# Designing a minibinder against MobC

A lone tryptophan near the end of the target chain is the landmark of this site. It belongs to a helical surface where leucines, isoleucines and methionines lie among scattered charges. The target is MobC, a plasmid mobilization relaxosome protein from Flavobacterium, and the binder is a helical miniprotein of 63 residues. All structures and binding outcomes here come from computation, and none has been measured.

Target sequence: MEDQQNNRTKWLHVRLKPEEFEKLQKRFRRSACLKMSDFLRRHLMKKPLINNYRNRSLDDFMDEMIILRKELNAIGNNLNQTVKRLHTLNQIHEFRQWLTAYELEKRILSNKIDDIKKRIQNIAEKWLQ

Starting binder: MSRDRRRRTRLMVLMAEALVTIAVFEGKPEAAADFARAFDQAEGEGDTEEMERLLRDYREEIL

Computed backbone of the complex, before any changes:
């Protein structure tokens, strides 16, 4: 049990709209904090608009990986749709146009994959060691 | 299983999925399948140390 000098004895009360509370609760669940009160104190005692990346939590890493998974799925869907368009082609000039579009799309997707690889590497270096 | 342990396991699964997807995009589907099979077995056995080892080894190969 903490000493009397270190006890928290003051309350702060604020009313929130239902949608505001739901957003706050979602942010709390994504944080590393086990208690809502700890989450709130950290944000109130620090500049509230900037996350401290030096103290990333496991939840922050999971959120980033979920975003990366969505980006990878979108890349796969785009490639699948491009390959499916190949099956609809009937003439040589359509194939040449398809090939030009495919090469451009492939270059764009390759750049996105390289960016995703760098982001995964950063997470792994901080988490897996 | 604690909440932190479950969250760590989920992060490993997400990372494994991403690495497999990248490997398939880069024309390495057989290596991806071998990794995915080993990772799924470790996950089914609850062997989080083996899951981490597989991720470290495969990440170095892909990234």

At the start, the binder's first helix runs from the target's L58 and that tryptophan, W127, past M62 and M65 to L72 and I113. The binder's C-terminal end rests against target residues K117 to A124. Each trial mutates the parent, meaning the best design so far, and is compared with it.

## 1. R8->N, T21->K, E49->D

These mutations together are predicted to be helpful, and the variant becomes the parent. Binder R8 lies against the target's L58 and W127, whereas the shorter asparagine stays on W127 and hydrogen-bonds to it. Further along helix 1, K21 keeps the threonine's contact with target L72 and reaches N73 with a hydrogen bond. Position 49 makes no lasting contact in either form. The new polar bonds plausibly explain the gain, though neither is tested alone.

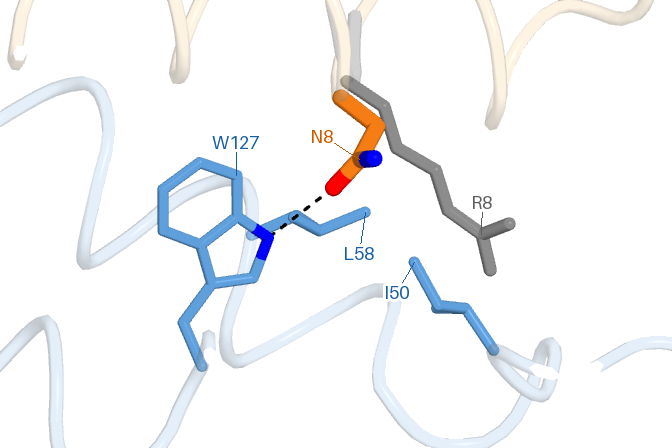
R8->N near target I50, L58 and W127, with the old side chain gray, the new one orange and the target's residues blue. Throughout, dashed lines are the polar contacts of just the one model drawn; a bond that most other predictions lack is treated as absent in the text.

## 2. R10->I, L11->Q, E17->W

Computed binding goes down sharply, and the variant has no reliable placement on the target. In the parent, R10 touches target M62, L11 nestles among F61, M62, M65 and W127, and E17 forms a salt bridge with R69. A polar amide in that oily cluster and the loss of the charge pair are both likely costs.

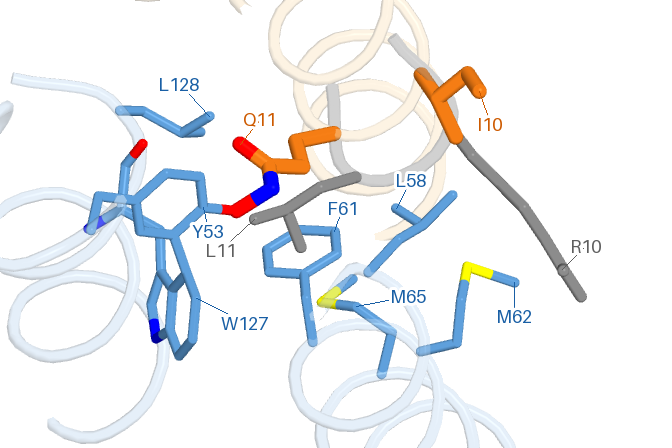
L11->Q and R10->I with target F61, M62, M65 and W127.

## 3. N8->L, L14->D, E52->Y, R56->D

This set comes out far behind in the prediction, with no trustworthy model of the complex. Leucine cannot make N8's hydrogen bond to target W127, and aspartate brings a charge where L14 covers target M62 and M65. In helix 3, E52 and R56, both touching target L128, are replaced too. Burying an unpaired carboxylate is expensive, which makes L14->D a suspect.

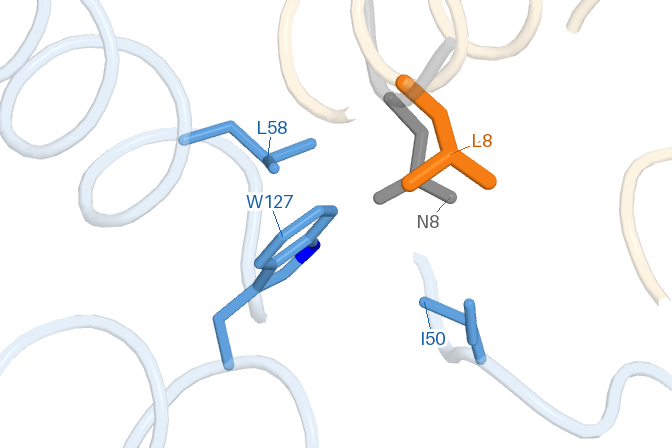
N8->L beside target I50, L58 and W127.

## 4. F25->L

With this single mutation the modelled interface improves, so L25 is carried forward. The phenylalanine spreads over target L72, I75, G76, L79 and I113, while leucine touches only I75 and I113. Elsewhere, binder L14 picks up target I66. Perhaps the smaller side chain lets the whole helix settle better. Touching more residues does not necessarily mean fitting them well.

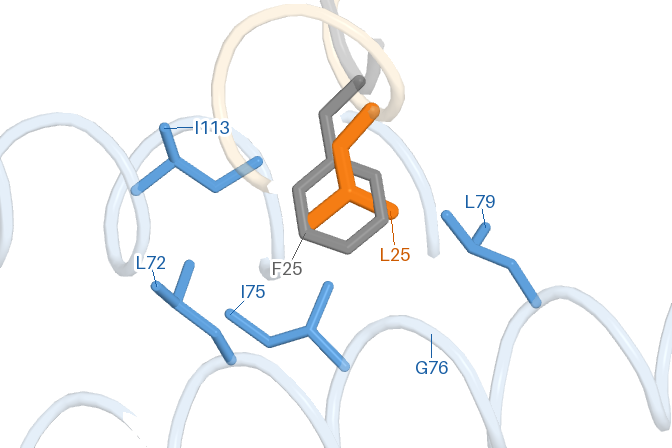
F25->L among target L72, I75, G76, L79 and I113.

## 5. N8->L, E26->L, E52->A

The combination is predicted to destabilize the complex severely. L8 still touches target W127 but lacks the hydrogen bond. E26 has a salt bridge to target K117 and a contact with I113, and leucine keeps neither. A52 lets go of target L128. A new salt bridge from binder D49 to target R27 apparently does not make up for these losses.

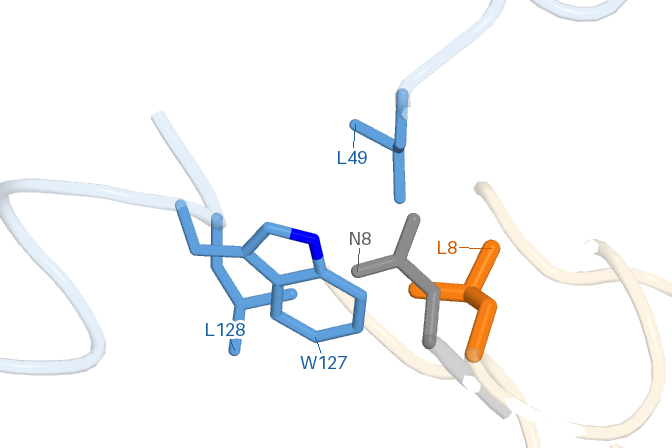
N8->L near target L49, W127 and L128.

## 6. D4->Y

This mutation is predicted to be harmless but no help, and the parent stays. The aspartate only grazes target N55 and L58, whereas the tyrosine ring rests against R54 and L58. Meanwhile binder R7 loses its hydrogen bond to the backbone of target N55, so gain and loss may cancel.

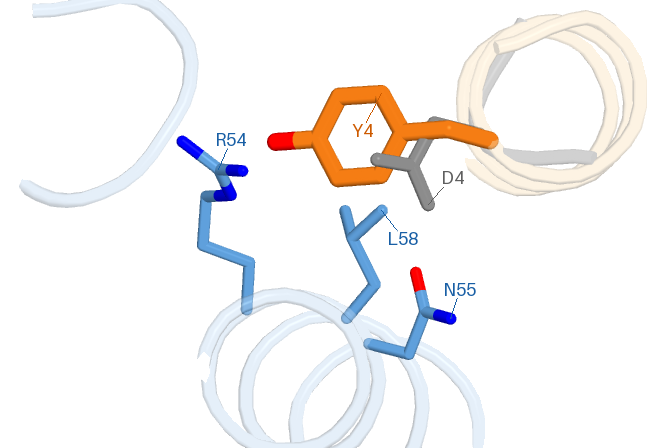
D4->Y beside target R54, N55 and L58.

## 7. R10->H, M15->L, R59->A

Here the modelled interface deteriorates badly. H10 keeps the contact with target M62. M15, however, reaches into a pocket of target M65, I120, I123, A124 and W127, and leucine touches only M65. Alanine gives up binder R59's hydrogen bond to target Q121 and its contact with A124. An underfilled pocket is a likely cause, although the other mutations may contribute.

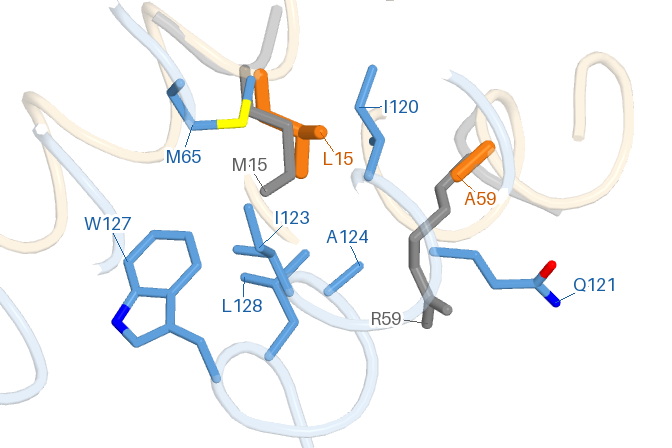
M15->L and R59->A with target M65, I120, Q121, A124 and W127.

## 8. E26->R

Reversing this one charge is predicted to be very harmful, leaving the binder without a dependable docked position. The glutamate sits near both the target's acidic D114 and its basic K117, so either charge might seem reasonable. Arginine could pair with D114, but it forfeits the salt bridge and faces a lysine. Together with trial 5, this suggests that pairing with K117 matters more.

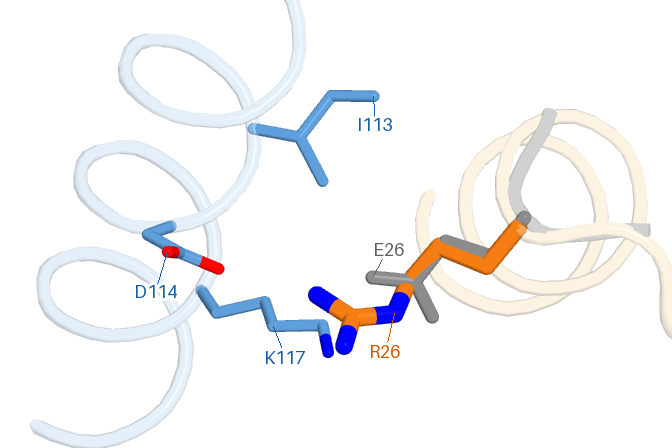
E26->R near target I113, D114 and K117.

## 9. R7->N, R10->L, L14->F, L19->K

Computed binding falls steeply, and no convincing complex emerges. Asparagine cannot replace R7's salt bridge to target D59, and R10's contact with M62 is also altered. A phenyl ring may be too bulky where L14 fits against target M62, M65 and I66. Lysine brings a charge where L19 brushes target I120. The blame cannot be divided among them.

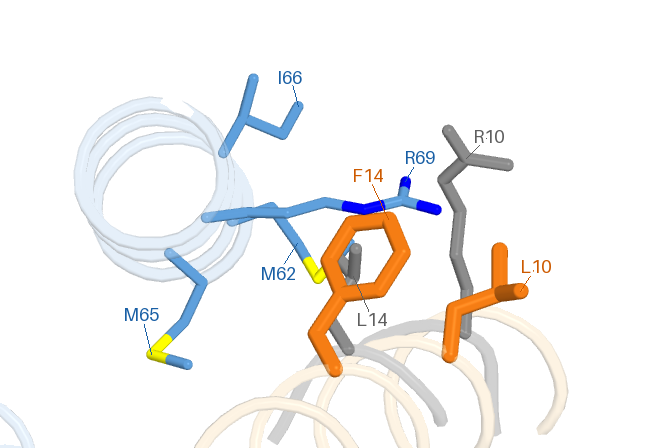
L14->F and R10->L with target M62, M65, I66 and R69.

## 10. R56->H

The variant comes out level in the prediction and is not kept. Binder R56 leans on target L128, while histidine merely skims Q129 at the chain's end. This peripheral contact appears to be dispensable.

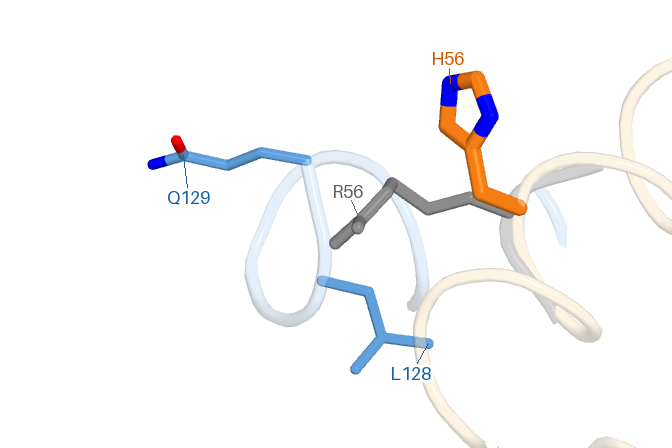
R56->H beside target L128 and Q129.

## 11. R3->E, D4->Y, M15->F, A36->S

This group is predicted to stabilize the complex, and all its mutations pass into the new parent. F15 keeps the methionine's contacts with target M65, I120, A124 and W127 and trades I123 for L128. Y4 now lies against target I50 and L58, while positions 3 and 36 make no lasting contact.

Since D4->Y alone makes no difference in trial 6, the ring at 15 is the likeliest contributor, though it is not isolated. A broad, rigid side chain may fill this pocket better than methionine or leucine does.

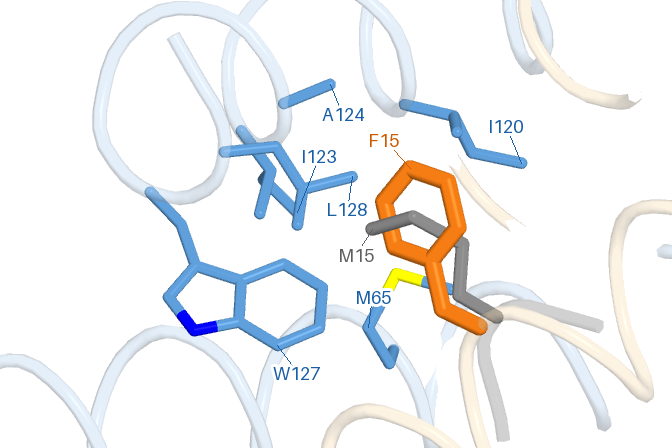
M15->F among target M65, I120, I123, A124, W127 and L128.

## 12. A18->D

On its own, this mutation puts the design far behind in the prediction. The alanine sits just within reach of target M65, L72 and I120. Aspartate presses against M65, R69 and L72, yet forms no salt bridge with the arginine. It probably crowds a tight spot and pays for holding a charge among hydrophobic neighbours.

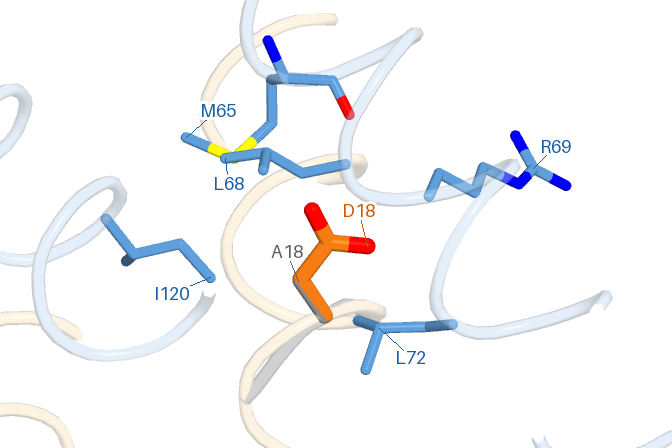
A18->D with target M65, R69, L72 and I120.

## 13. A18->V, K21->H, L63->H

These mutations are predicted to be harmful, though less so than the previous one. V18 makes fuller contact with target M65, R69, L72 and I120. H21 touches target L72 and N73 but loses the hydrogen bond. The binder's terminal L63 lies on target K117, I120 and Q121, and histidine keeps only faint contact there. Any of these could be responsible, but both trials at position 18 fit the idea that space is limited.

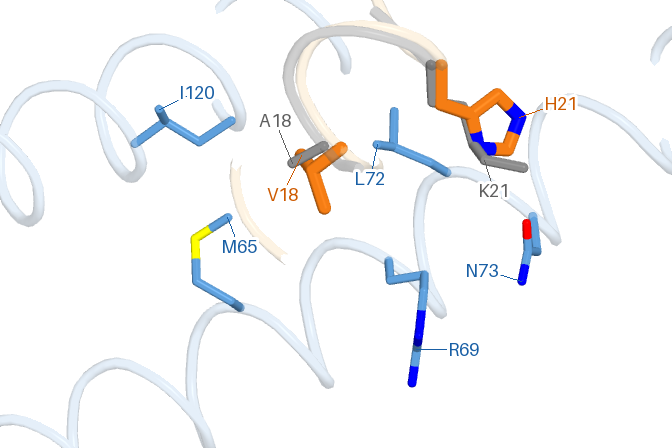
A18->V and K21->H near target M65, R69, L72, N73 and I120.

## 14. L25->W, R56->G, R59->S, L63->W

Computed binding drops heavily, and the binder's placement becomes uncertain. Tryptophan brings a large ring to target I75 and I113, where leucine already does better than phenylalanine. Another replaces L63 beside target I120. Glycine and serine remove the arginines' hydrogen bonds to target L128, Q129 and Q121, and glycine may weaken helix 3. Crowding at 25 would agree with trial 4, but it is only one candidate.

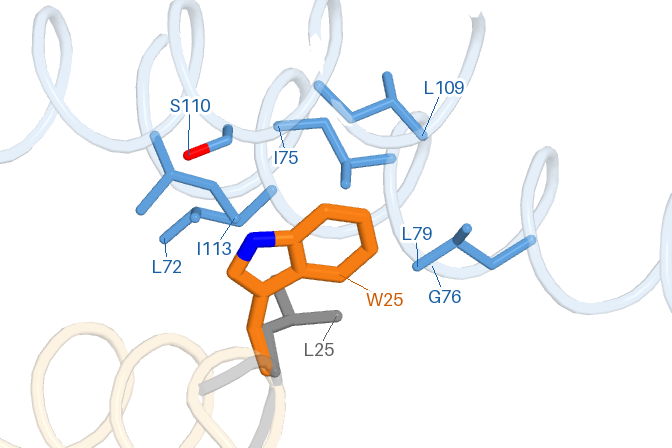
L25->W among target L72, I75, G76, L79 and I113.

## 15. R7->K, R10->V, A16->S

Computed binding holds steady, so the parent is retained. K7 preserves the salt bridge to target D59 and hydrogen-bonds to N55. V10 touches target M62 as the arginine does, and position 16 stays out of the interface. Lysine seems an adequate substitute at 7, and position 10 appears not to need a charge.

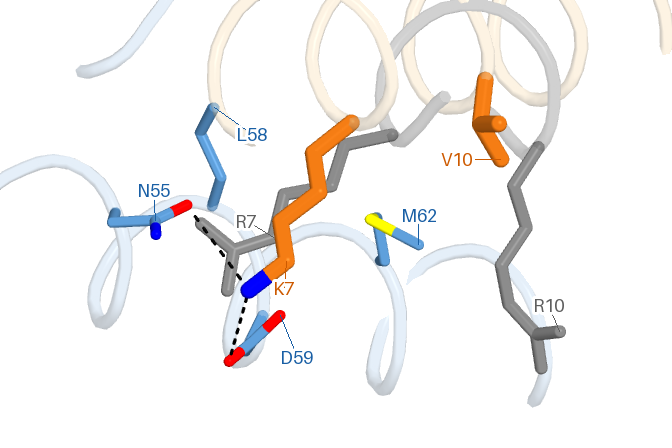
R7->K and R10->V with target N55, L58, D59 and M62.

## 16. R7->K, P29->D, R56->V, Y58->F

The set is predicted to be harmless, without enough benefit to replace the parent. K7 again pairs with target D59. V56 gives up the arginine's hydrogen bonds to the backbone of target L128 and Q129, and binder R59 loses its bond to Q121. Binder positions 29 and 58 make no lasting contact. As in trial 10, the contacts of R56 look optional.

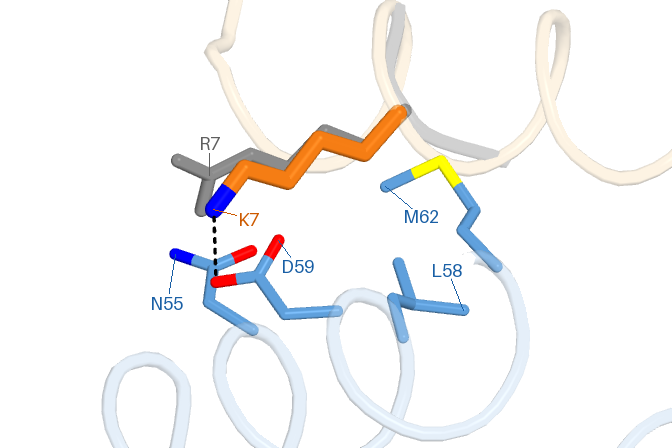
R7->K beside target N55, L58, D59 and M62.

## 17. M12->I, L14->F, K21->N, I22->Y

The combination is predicted to destabilize the complex greatly, and no credible binding arrangement is found. In the parent, M12 touches target W127, L14 covers M62, M65 and I66, K21 bonds to N73, and I22 lies between L72 and K117. Rings at 14 and 22 may overfill this closely fitted face, and asparagine may be too short to reach N73. None of these is tested separately.

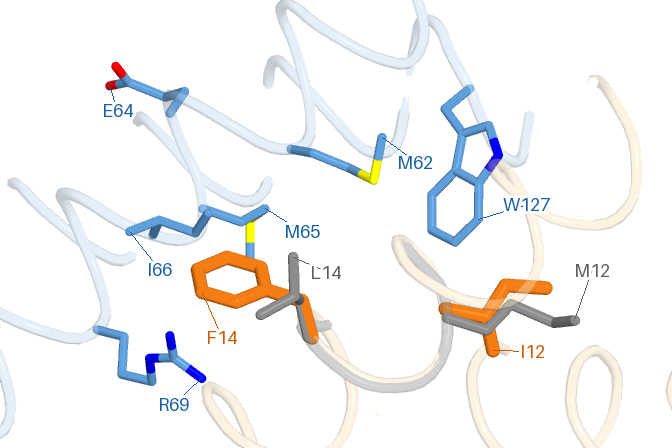
L14->F and M12->I near target M62, M65, I66 and W127.

## The best design

The best design comes from trial 11 and is far ahead of the start in the prediction, with a confidently modelled interface. It carries R8->N, T21->K and E49->D from trial 1, F25->L from trial 4, and R3->E, D4->Y, M15->F and A36->S from trial 11.

Final binder: MSEYRRRNTRLMVLFAEALVKIAVLEGKPEAAADFSRAFDQAEGEGDTDEMERLLRDYREEIL

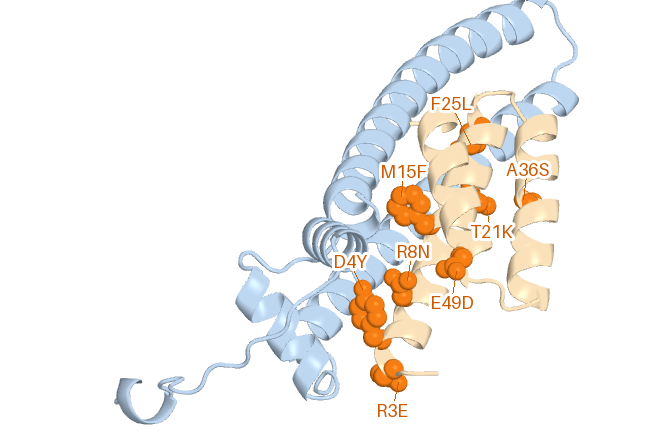
The final complex, with the target pale blue, the binder pale orange and the side chains that differ from the start as orange spheres.

## What this target wants

The predictions favor a helix with a hydrophobic face of carefully matched sizes. Binder L11 and L14 cover the target patch around M62, and F15 fills the pocket between target M65, I120, A124 and W127. Further along, they favor a small alanine at 18, an aliphatic residue at 22 and leucine rather than a ring at 25. Of these, only positions 18 and 25 are tested singly.

Around that core, the predictions favor an acid at binder 26 for target K117, the best supported charge pair. The better designs also keep arginine or lysine at 7 for target D59, glutamate at 17 for R69, and hydrogen bonds from N8 to W127 and from K21 to N73. Binder L63 rests beside target I120, while positions 4, 10 and 56 tolerate some change.

The changes to avoid, by these predictions, are a positive charge at 26 and an acid at 18. Less certainly, they include polar residues at 11 or 14, leucine at 8 or 15, and extra bulk at 14, 18, 22 or 25.